# Shaping a nanobody to a ribonuclease P protein

How does a binder grip a surface that is both greasy and charged? The target is the ribonuclease P protein component from Syntrophothermus. Its site combines nonpolar side chains, which favor close packing, with tyrosine hydroxyls and charged groups, which are costly to bury without partners.

Target sequence: MLKSDQRLRKRKDFEKVYSKGKKVFGRYLILYVGENAAGKNRYGIVASKKVGKAVIRNKSRRRVREVARTLDSKLRQGYDVIVIVKPLCREADFASVKSDYERLLKRSKLLK

Starting nanobody: EVQLVESGGGLVQAGGSLRLSCVASGIGADSSFVAWYRQPPGNERDWVATITPIFRVRADSVKGRFTVSRDNAKNTLYLQMNSLEPEDTATYYCWDEEMAIWGQGTLVTVSS

Structure prediction before any mutation:
Amino acid sequence: MLKSDQRLRKRKDFEKVYSKGKKVFGRYLILYVGENAAGKNRYGIVASKKVGKAVIRNKSRRRVREVARTLDSKLRQGYDVIVIVKPLCREADFASVKSDYERLLKRSKLLK
Amino acid sequence: EVQLVESGGGLVQAGGSLRLSCVASGIGADSSFVAWYRQPPGNERDWVATITPIFRVRADSVKGRFTVSRDNAKNTLYLQMNSLEPEDTATYYCWDEEMAIWGQGTLVTVSS
């Protein structure tokens, strides 16, 4: 579970990362990555109605948050990360989502 | 199977206004995370604006003049364009980033 101070919350922070950050595309996820001034990584998980009804969306977001929590210590710090959940992600298991996320972290140069 | 169809383009005088529509249809279609792009004659597609479930964001070039909105009941995304300038002349496309699907485009011509 991500700590409270590891959550991207303000609309303007989401907007900055989306408009000015680097984008990488995966099978299950899309990442937008931008530098912040907080000295630590903050994560925002986005799932549209294309993923499913509210229960399915919340389950998908929770799974992605848990994947992000397990990998945070392996990342360079000081970045805001938006993770967009693609519709196909609802059919993926935890290991597949984690593997996809790791590939995207490498491409975005966040892995130590 | 998912389709995006733009409409509302046309010829308009500089300083005028136009509202574009993007209807999402088909199984799994949804307008809650969709972007507008535009392609000026002889140029590449440029990002204009995006609406997501938790934020909306516009390119700096259109801030103060363009607004994105949606009608969930109609599964439709709108782009309200005010204070149009000749350089806004382009084919406008909607883009579903999660599904990697483009619409067919609608032409906007702004005459001086």
């Amino acid at each position: 579970m991500l700590k409270s101070d590891q959550r991207l919350r303000k609309r303007k922070d989401f907007e900055k990362v989306y408009s000015k950050g680097k984008k990488v595309f995966g099978r299950y996820l899309i990442l937008y990555v931008g530098e912040n001034a907080a000295g630590k990584n903050r994560y925002g998980i986005v799932a549209s109605k294309k993923v499913g009804k509210a229960v399915i969306r919340n389950k998908s977001r929770r799974r992605v948050r848990e994947v992000a929590r397990t990998l945070d210590s392996k990342l360079r710090q000081g970045y805001d990360v938006i993770v967009i959940v693609k519709p196909l992600c609802r059919e993926a298991d935890f290991a597949s989502v984690k593997s996809d996320y790791e590939r995207l972290l490498k491409r975005s140069k966040l892995l130590k | 199977e998912v389709q995006l169809v733009e409409s509302g383009g046309g010829l308009v005088q500089a300083g005028g206004s136009l509202r574009l529509s993007c209807v999402a249809s088909g199984i799994g279609a949804d307008s809650s995370f969709v972007a507008w792009y535009r392609q000026p004659p002889g140029n590449e597609r440029d990002w204009v604006a995006t609406i997501t479930p938790i934020f909306r964001v516009r390119a700096d070039s259109v801030k103060g003049r363009f607004t994105v909105s949606r009608d969930n009941a109609k599964n439709t995304l709108y782009l309200q364009m005010n204070s149009l300038e000749p350089e806004d002349t382009a084919t406008y496309y909607c883009w579903d980033e999660e599904m990697a699907i483009w619409g067919q485009g609608t032409l906007v011509t702004v005459s001086s």

Numbering is sequential along each chain, with no antibody scheme. Initially, the binder's CDR2 loop lies against the target's Phe14, Glu15, Tyr18 and Val46, while CDR1 and CDR3 flank the target's Lys50.

All structures and outcomes here are computed, and none is measured. Every edit is to the binder, and each mutant is compared with the parent sequence, the best design so far.

## 1. Positions 32, 53 and 99

What verdict would you give Ser32 to Ala, Pro53 to Asp and Met99 to Phe?

Prediction: Strongly unfavorable; binding drops sharply.

The mutant has no reliable pose. In the parent, Pro53 rests on the target's Val46 and Ser48, and Met99 on its Lys50 and Pro87. Charge beside valine may be costly, though the edits cannot be separated.

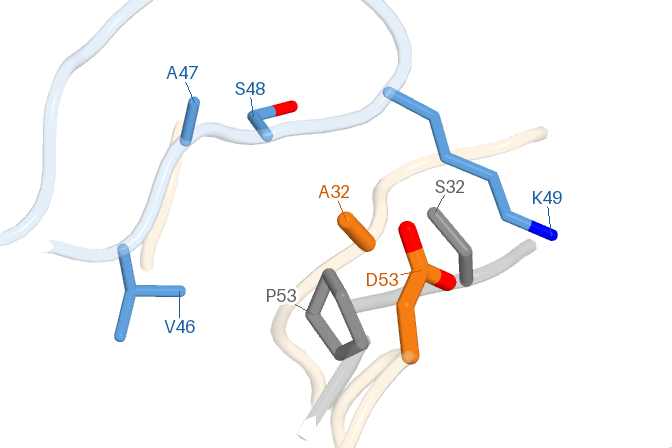
Pro53 to Asp and Ser32 to Ala near target Val46, Ser48 and Lys49, with old side chains gray, new ones orange and target residues blue. Throughout, dashed lines are the polar contacts of just the one model drawn; the text follows the consensus of the predictions, so the two can differ.

## 2. Position 32

Ser32 to Gly would impair recognition of the target. True?

Prediction: Not true; recognition improves.

Both residues only graze the target around Ser48, but neighboring binder Ser31 now hydrogen-bonds to the backbone of target Lys49. Glycine's flexibility may let CDR1 settle differently, although other contacts with target Lys50 disappear. The edit is kept.

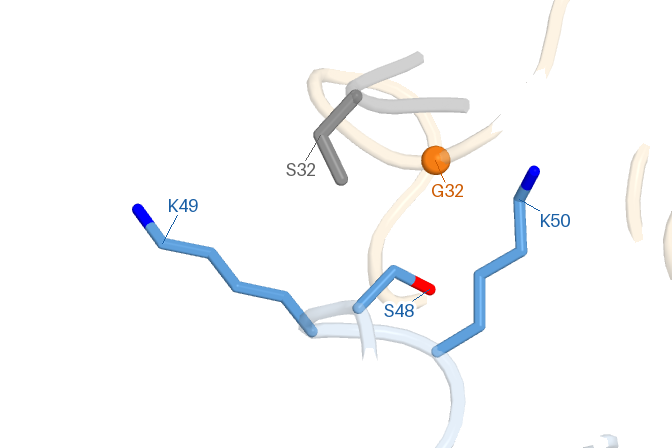
Ser32 to Gly beside target Ser48, Lys49 and Lys50.

## 3. Positions 50, 55 and 96

Would a mutant with Thr50 to Asp, Phe55 to Arg and Asp96 to Thr outcompete the parent sequence?

Prediction: No, it would plausibly lose badly.

No dependable pose emerges. The edits put charge where Thr50 meets target Tyr18 and Phe55 meets target Phe14, and remove Asp96's salt bridge to target Lys50. Any could be responsible.

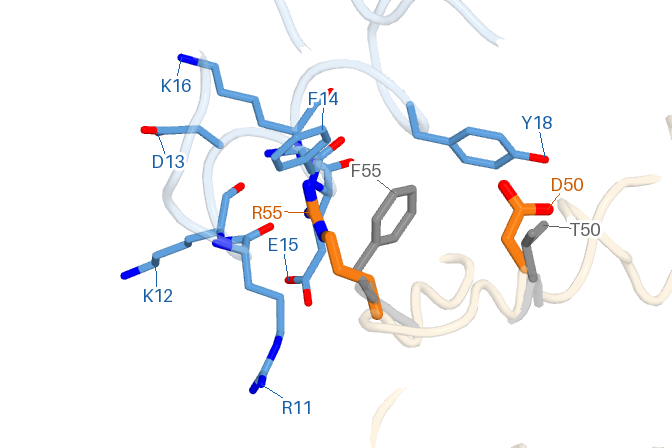
Phe55 to Arg and Thr50 to Asp, overlaid on the earlier pose near target Arg11, Phe14, Glu15 and Tyr18.

## 4. Positions 54, 57 and 100

What's the binding verdict on Ile54 to Asp, Val57 to Leu and Ala100 to Glu?

Prediction: Favorable, with stronger binding.

Asp54 gives up packing on target Phe14, but the longer Leu57 reaches that ring while retaining target Glu15 and Tyr18. Where alanine made no lasting contact, Glu100 lies on target Phe25 and pairs with target Lys86. These gains plausibly outweigh the losses, and all three edits carry forward.

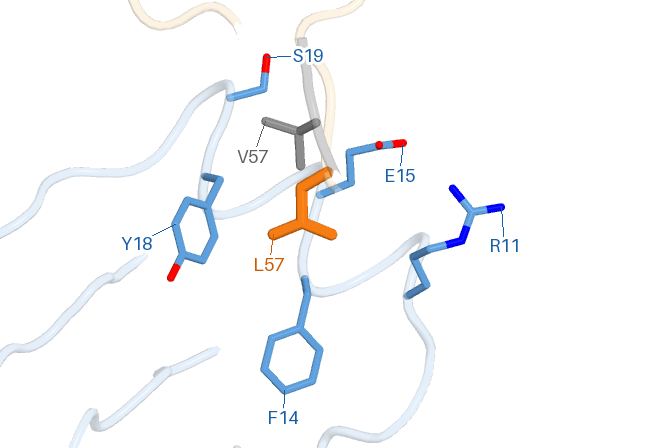
Val57 to Leu among target Arg11, Phe14, Glu15 and Tyr18.

## 5. Positions 52, 58 and 97

Do Thr52 to Gln, Arg58 to Tyr and Glu97 to Ile weaken the interaction?

Prediction: No, it is essentially unaffected.

Ile97 cannot make glutamate's hydrogen bonds to target Tyr18 and Tyr32, but Gln52 supplies one to that Tyr18 and packs on target Val46, perhaps compensating. Position 58 keeps its backbone bond to target Glu15. The parent sequence stays.

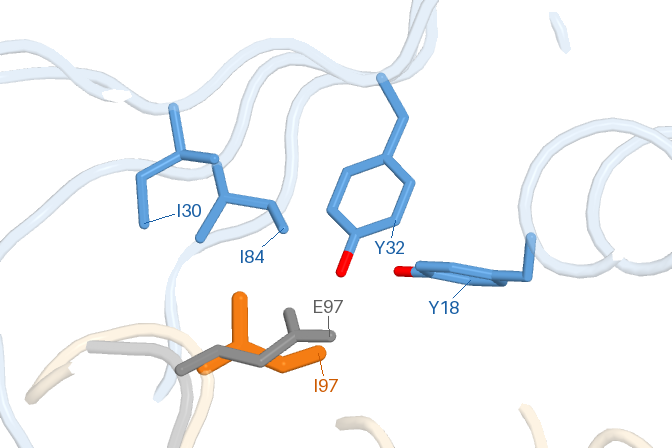
Glu97 to Ile near target Tyr18, Ile30, Tyr32 and Ile84.

## 6. Position 97

Does Glu97 to Ile alone make this a better binder?

Prediction: No, a worse one.

The hydrogen bonds to target Tyr18 and Tyr32 vanish again, and isoleucine merely brushes the surface. This suggests that the previous mutant's other edits masked a real cost.

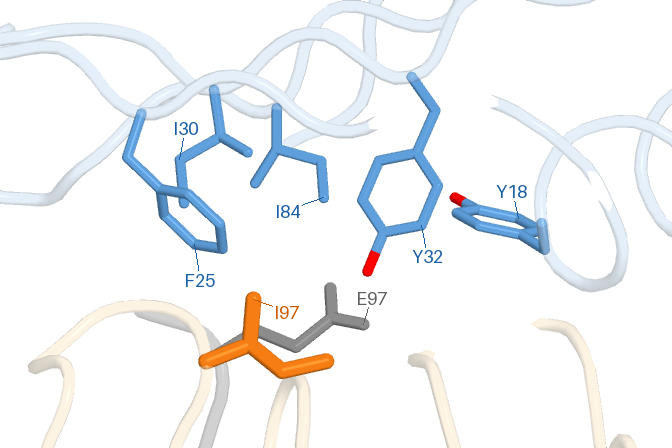
Glu97 to Ile near target Tyr18, Phe25, Ile30 and Tyr32.

## 7. Position 98

How would you judge Glu98 to Tyr for binding?

Prediction: Unfavorable; binding goes down.

Tyrosine keeps the hydrogen bond to target Ser48 and adds packing on target Ile84, Lys86 and Pro87, but forfeits the salt bridge to target Lys50. An acid may suit these lysine-rich surroundings better than a bulky ring.

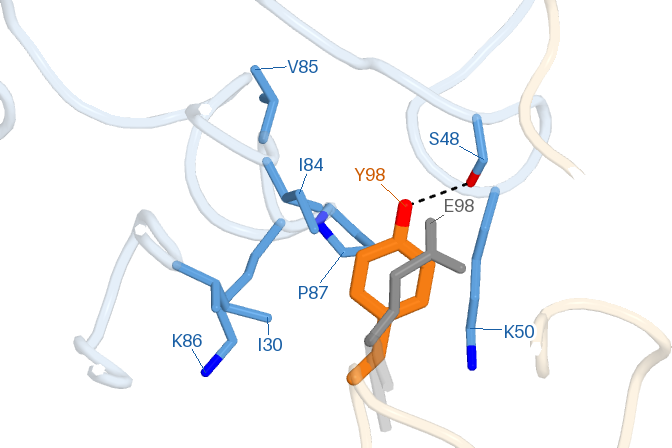
Glu98 to Tyr among target Ser48, Lys50, Ile84 and Pro87.

## 8. Positions 31, 33 and 55

Ser31 to Leu, Phe33 to Ile and Phe55 to Met would impair recognition. True?

Prediction: Not true; recognition gets better.

Ile33 still covers target Val46 and Ile84, Met55 still meets target Arg11 and Phe14, and Leu31 hardly engages. Replacing rings may let CDR3 fit more closely: Glu97 gains packing on target Ile84, and Glu98 on target Pro87. Glu98 loses its salt bridge, so that pairing appears dispensable. All three edits are kept.

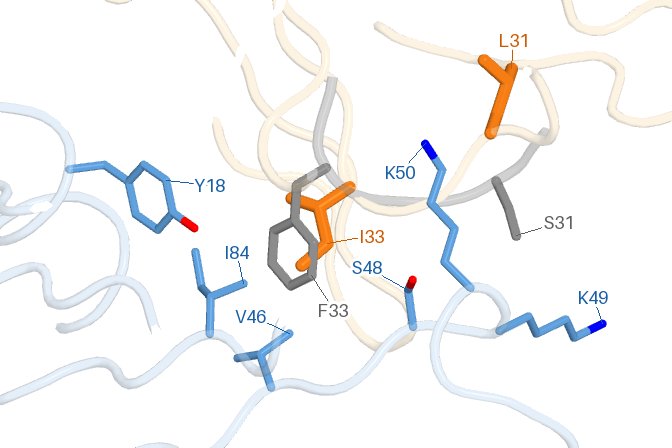
Phe33 to Ile and Ser31 to Leu near target Val46, Ser48, Lys50 and Ile84.

## 9. Positions 53, 98 and 100

Would Pro53 to His, Glu98 to Trp and Glu100 to Tyr together outcompete the parent sequence?

Prediction: No, the mutant would plausibly fall far behind.

It cannot be placed with confidence. Aromatics replace the compact proline against target Val46 and the acids beside target Lys50 and Lys86, so both crowding and lost charge are possible causes.

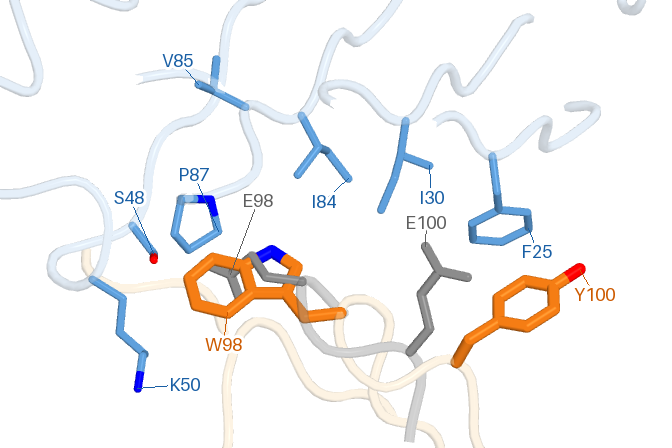
Glu98 to Trp and Glu100 to Tyr near target Phe25, Ser48, Lys50 and Pro87.

## 10. Positions 28, 30 and 32

What's the verdict on Gly28 to Glu, Asp30 to Ile and Gly32 to Ile?

Prediction: Unfavorable, with weaker binding.

The pose shifts. The binder's new Ile32 packs on the target's Ile30 and Lys86, while binder Ile33 leaves target Val46. Glu28 finds no steady partner, and position 30 retains its backbone bond to target Lys50. Added bulk in CDR1 may displace the binder.

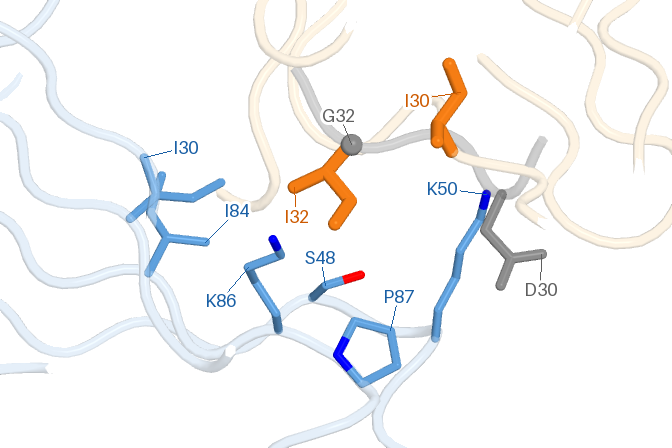
Gly32 to Ile and Asp30 to Ile near target Ile30, Lys50 and Lys86, with the old binder overlaid on the new pose.

## 11. Positions 31, 33 and 97

Do Leu31 to Phe, Ile33 to Val and Glu97 to Ser weaken the interaction?

Prediction: Yes, greatly.

Phe31 remains peripheral. Val33 no longer reaches target Val46, and Ser97 hydrogen-bonds to target Tyr32 without glutamate's packing. Binder Asp96 also loses its salt bridge to target Lys50. The shorter side chains may leave the interface underfilled.

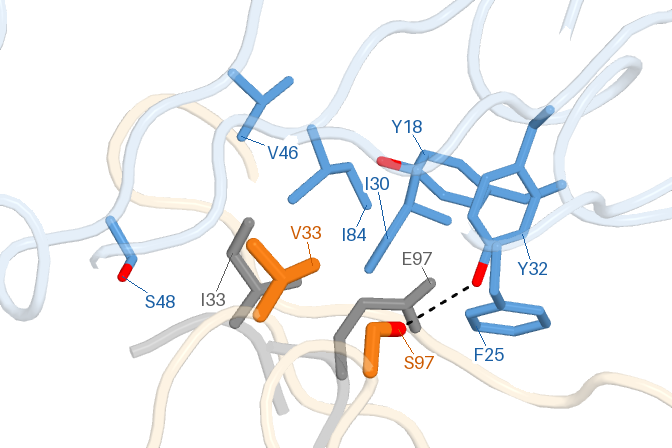
Glu97 to Ser and Ile33 to Val near target Tyr32, Val46 and Ile84.

## 12. Position 97

Does Glu97 to Phe improve the binder?

Prediction: No, it binds less well.

The ring packs on target Tyr18, Tyr32 and Ile84 but cannot hydrogen-bond. Binder Tyr37 switches its hydrogen bond from target Lys23 to that Tyr32. As with isoleucine, a nonpolar side chain seems a poor substitute here.

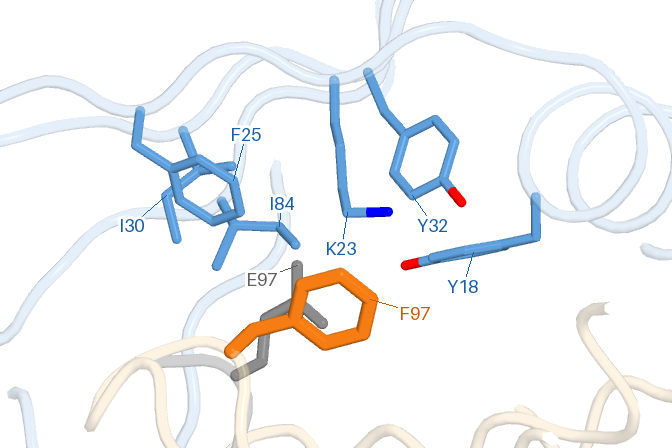
Glu97 to Phe among target Tyr18, Lys23, Tyr32 and Ile84.

## 13. Positions 30, 59 and 97

What verdict would you give Asp30 to Ser, Ala59 to Val and Glu97 to Met?

Prediction: Very unfavorable; binding falls steeply.

No trustworthy pose results. Methionine lacks glutamate's hydrogen-bonding group for target Tyr32. However, Asp30 bonds to target Lys50 through backbone and Ala59 has no steady contact, so the contacts leave the severity unexplained.

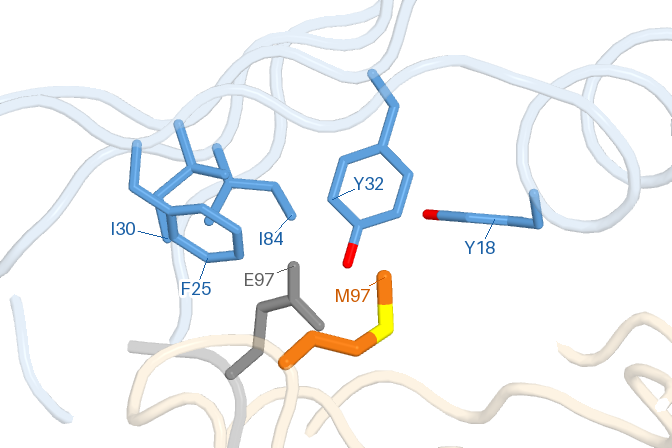
Glu97 to Met near target Tyr18, Tyr32 and Ile84.

## 14. Positions 52, 57 and 100

Thr52 to Ser, Leu57 to Lys and Glu100 to Asp would impair recognition. True?

Prediction: True, and severely.

The pose becomes uncertain. Lysine brings charge where Leu57 nestles against target Phe14 and Tyr18, near target Arg11. The other edits trim side chains that reach target Val46 and Lys86. Each could contribute.

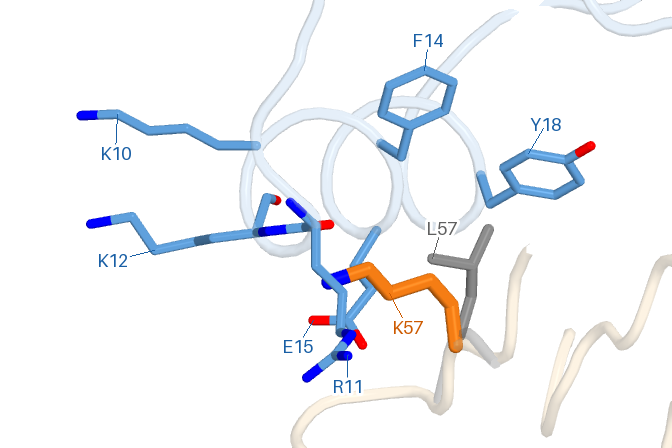
Leu57 to Lys, overlaid on the earlier pose near target Arg11, Phe14, Glu15 and Tyr18.

## 15. Positions 50, 55 and 56

Would a mutant with Thr50 to Val, Met55 to Leu and Arg56 to Trp outcompete the parent sequence?

Prediction: No, it would plausibly lose.

Val50 still packs on target Tyr18. Leu55 keeps target Phe14 but loses target Arg11, to which Trp56 forms a backbone hydrogen bond. Methionine's reach may matter, though these modest changes do not clearly explain the result.

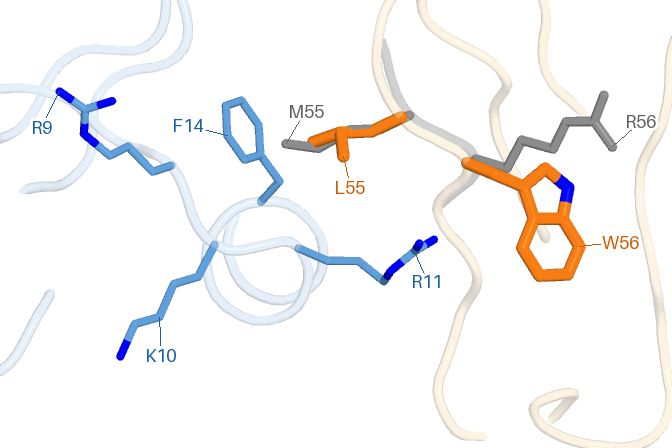
Met55 to Leu and Arg56 to Trp near target Arg11 and Phe14.

## 16. Positions 56, 58 and 97

What's the binding verdict on Arg56 to Thr, Arg58 to Gly and Glu97 to Gln?

Prediction: Unfavorable; binding weakens.

The edited positions keep their contacts, including Gln97's hydrogen bond to target Tyr32. Elsewhere, Pro53 slips off target Val46 and binder Asp60 approaches the like-charged target Glu15. Lost charge at 97 or a looser CDR2 could be responsible.

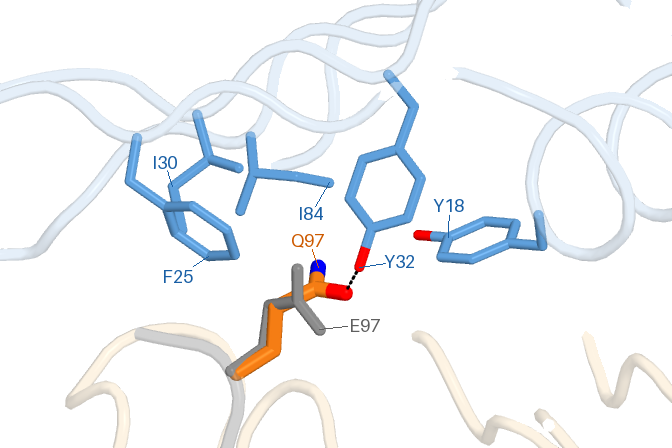
Glu97 to Gln near target Tyr18, Tyr32 and Ile84.

## 17. Positions 30, 33 and 57

Do Asp30 to Glu, Ile33 to Tyr and Leu57 to Val weaken the interaction?

Prediction: Yes, they do.

Glu30 adds packing on target Lys49, and Tyr33 spreads onto target Tyr18 and Ser48. However, binder Trp47 and Thr50 lose that Tyr18, and Val57 falls short of target Arg11 and Phe14. The extra contacts seem to come at the expense of established ones.

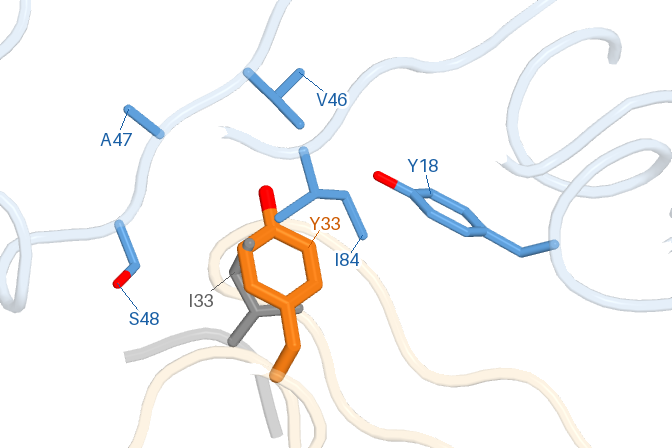
Ile33 to Tyr among target Tyr18, Val46, Ser48 and Ile84.

## 18. Position 56

Does Arg56 to Glu make a better binder?

Prediction: No, it is about the same.

Either side chain only skims target Arg11 and Glu15, which probably explains why reversing the charge matters so little. The parent sequence stays.

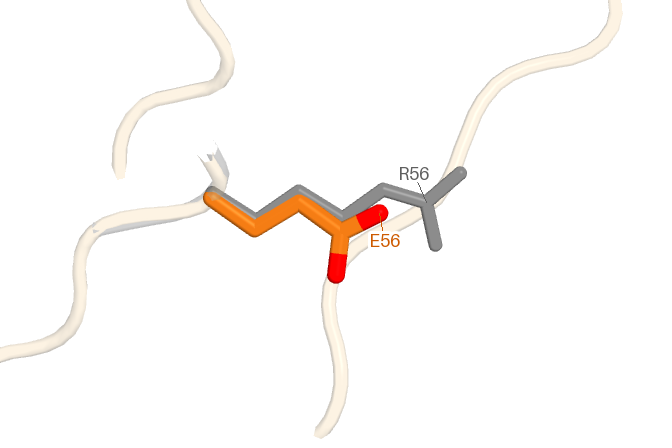
Arg56 to Glu, with no target residue close enough to draw.

## 19. Positions 30, 58 and 97

How would you judge Asp30 to Gly, Arg58 to Tyr and Glu97 to Ile?

Prediction: Unfavorable; binding declines.

The backbone bonds to target Lys50 and Glu15 survive. Ile97 packs on target Tyr32 and Ile84 without a hydrogen bond, and binder Glu98 loses packing on target Lys50 and Pro87. This fits the cost of Ile97 alone, although the other edits may contribute.

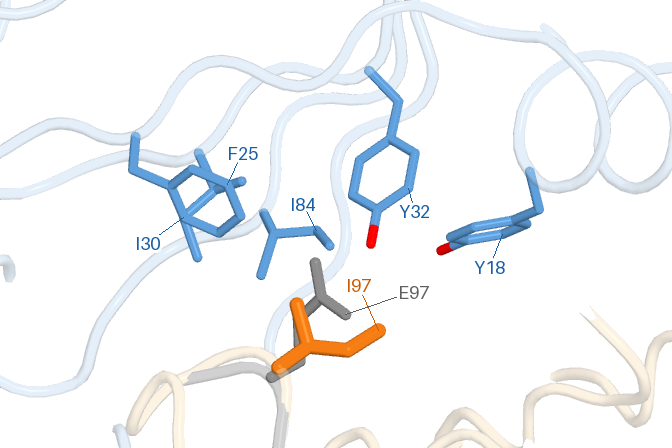
Glu97 to Ile near target Tyr18, Tyr32 and Ile84.

## What this target wants

The best design is mutant 8, combining Ser31 to Leu, Ser32 to Gly, Phe33 to Ile, Ile54 to Asp, Phe55 to Met, Val57 to Leu and Ala100 to Glu. It is predicted to bind far better than the start, with a confidently modelled interface.

Final sequence: EVQLVESGGGLVQAGGSLRLSCVASGIGADLGIVAWYRQPPGNERDWVATITPDMRLRADSVKGRFTVSRDNAKNTLYLQMNSLEPEDTATYYCWDEEMEIWGQGTLVTVSS

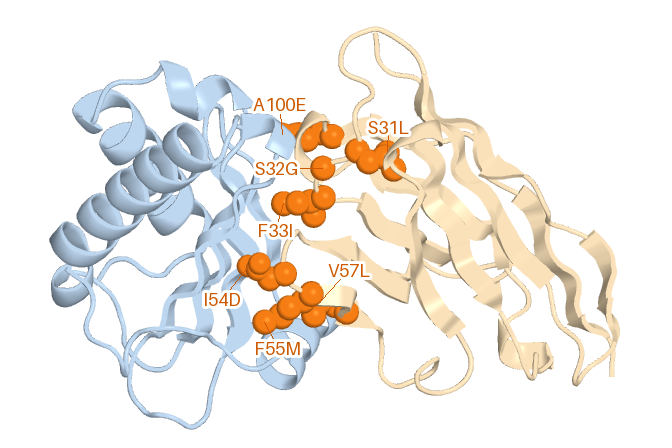
The final complex, with the target pale blue, the binder pale orange and side chains that differ from the start as orange spheres.

The predictions favor well-fitted nonpolar side chains over the target's greasy patches. Binder Ile33 covers target Val46 and Ile84, with Pro53 sharing that valine. Met55 and Leu57 cover target Phe14, while Trp47, Thr50 and Leu57 surround target Tyr18. Support for these choices comes from grouped edits and modelled contacts.

They also favor an acidic CDR3: Asp96 for target Lys50, Glu97 for target Tyr32, Glu98 for target Ser48 and Glu100 for target Lys86. Single edits support glutamate at binder positions 97 and 98 and glycine at 32, while position 56 tolerates either charge.

The predictions argue against nonpolar replacements at 97 and an aromatic ring at 98. Less certainly, they discourage bulk at 32, shorter side chains at 33 and 57, and charge at 53, 55 or 57. On this surface, extra packing alone does not ensure stronger predicted binding.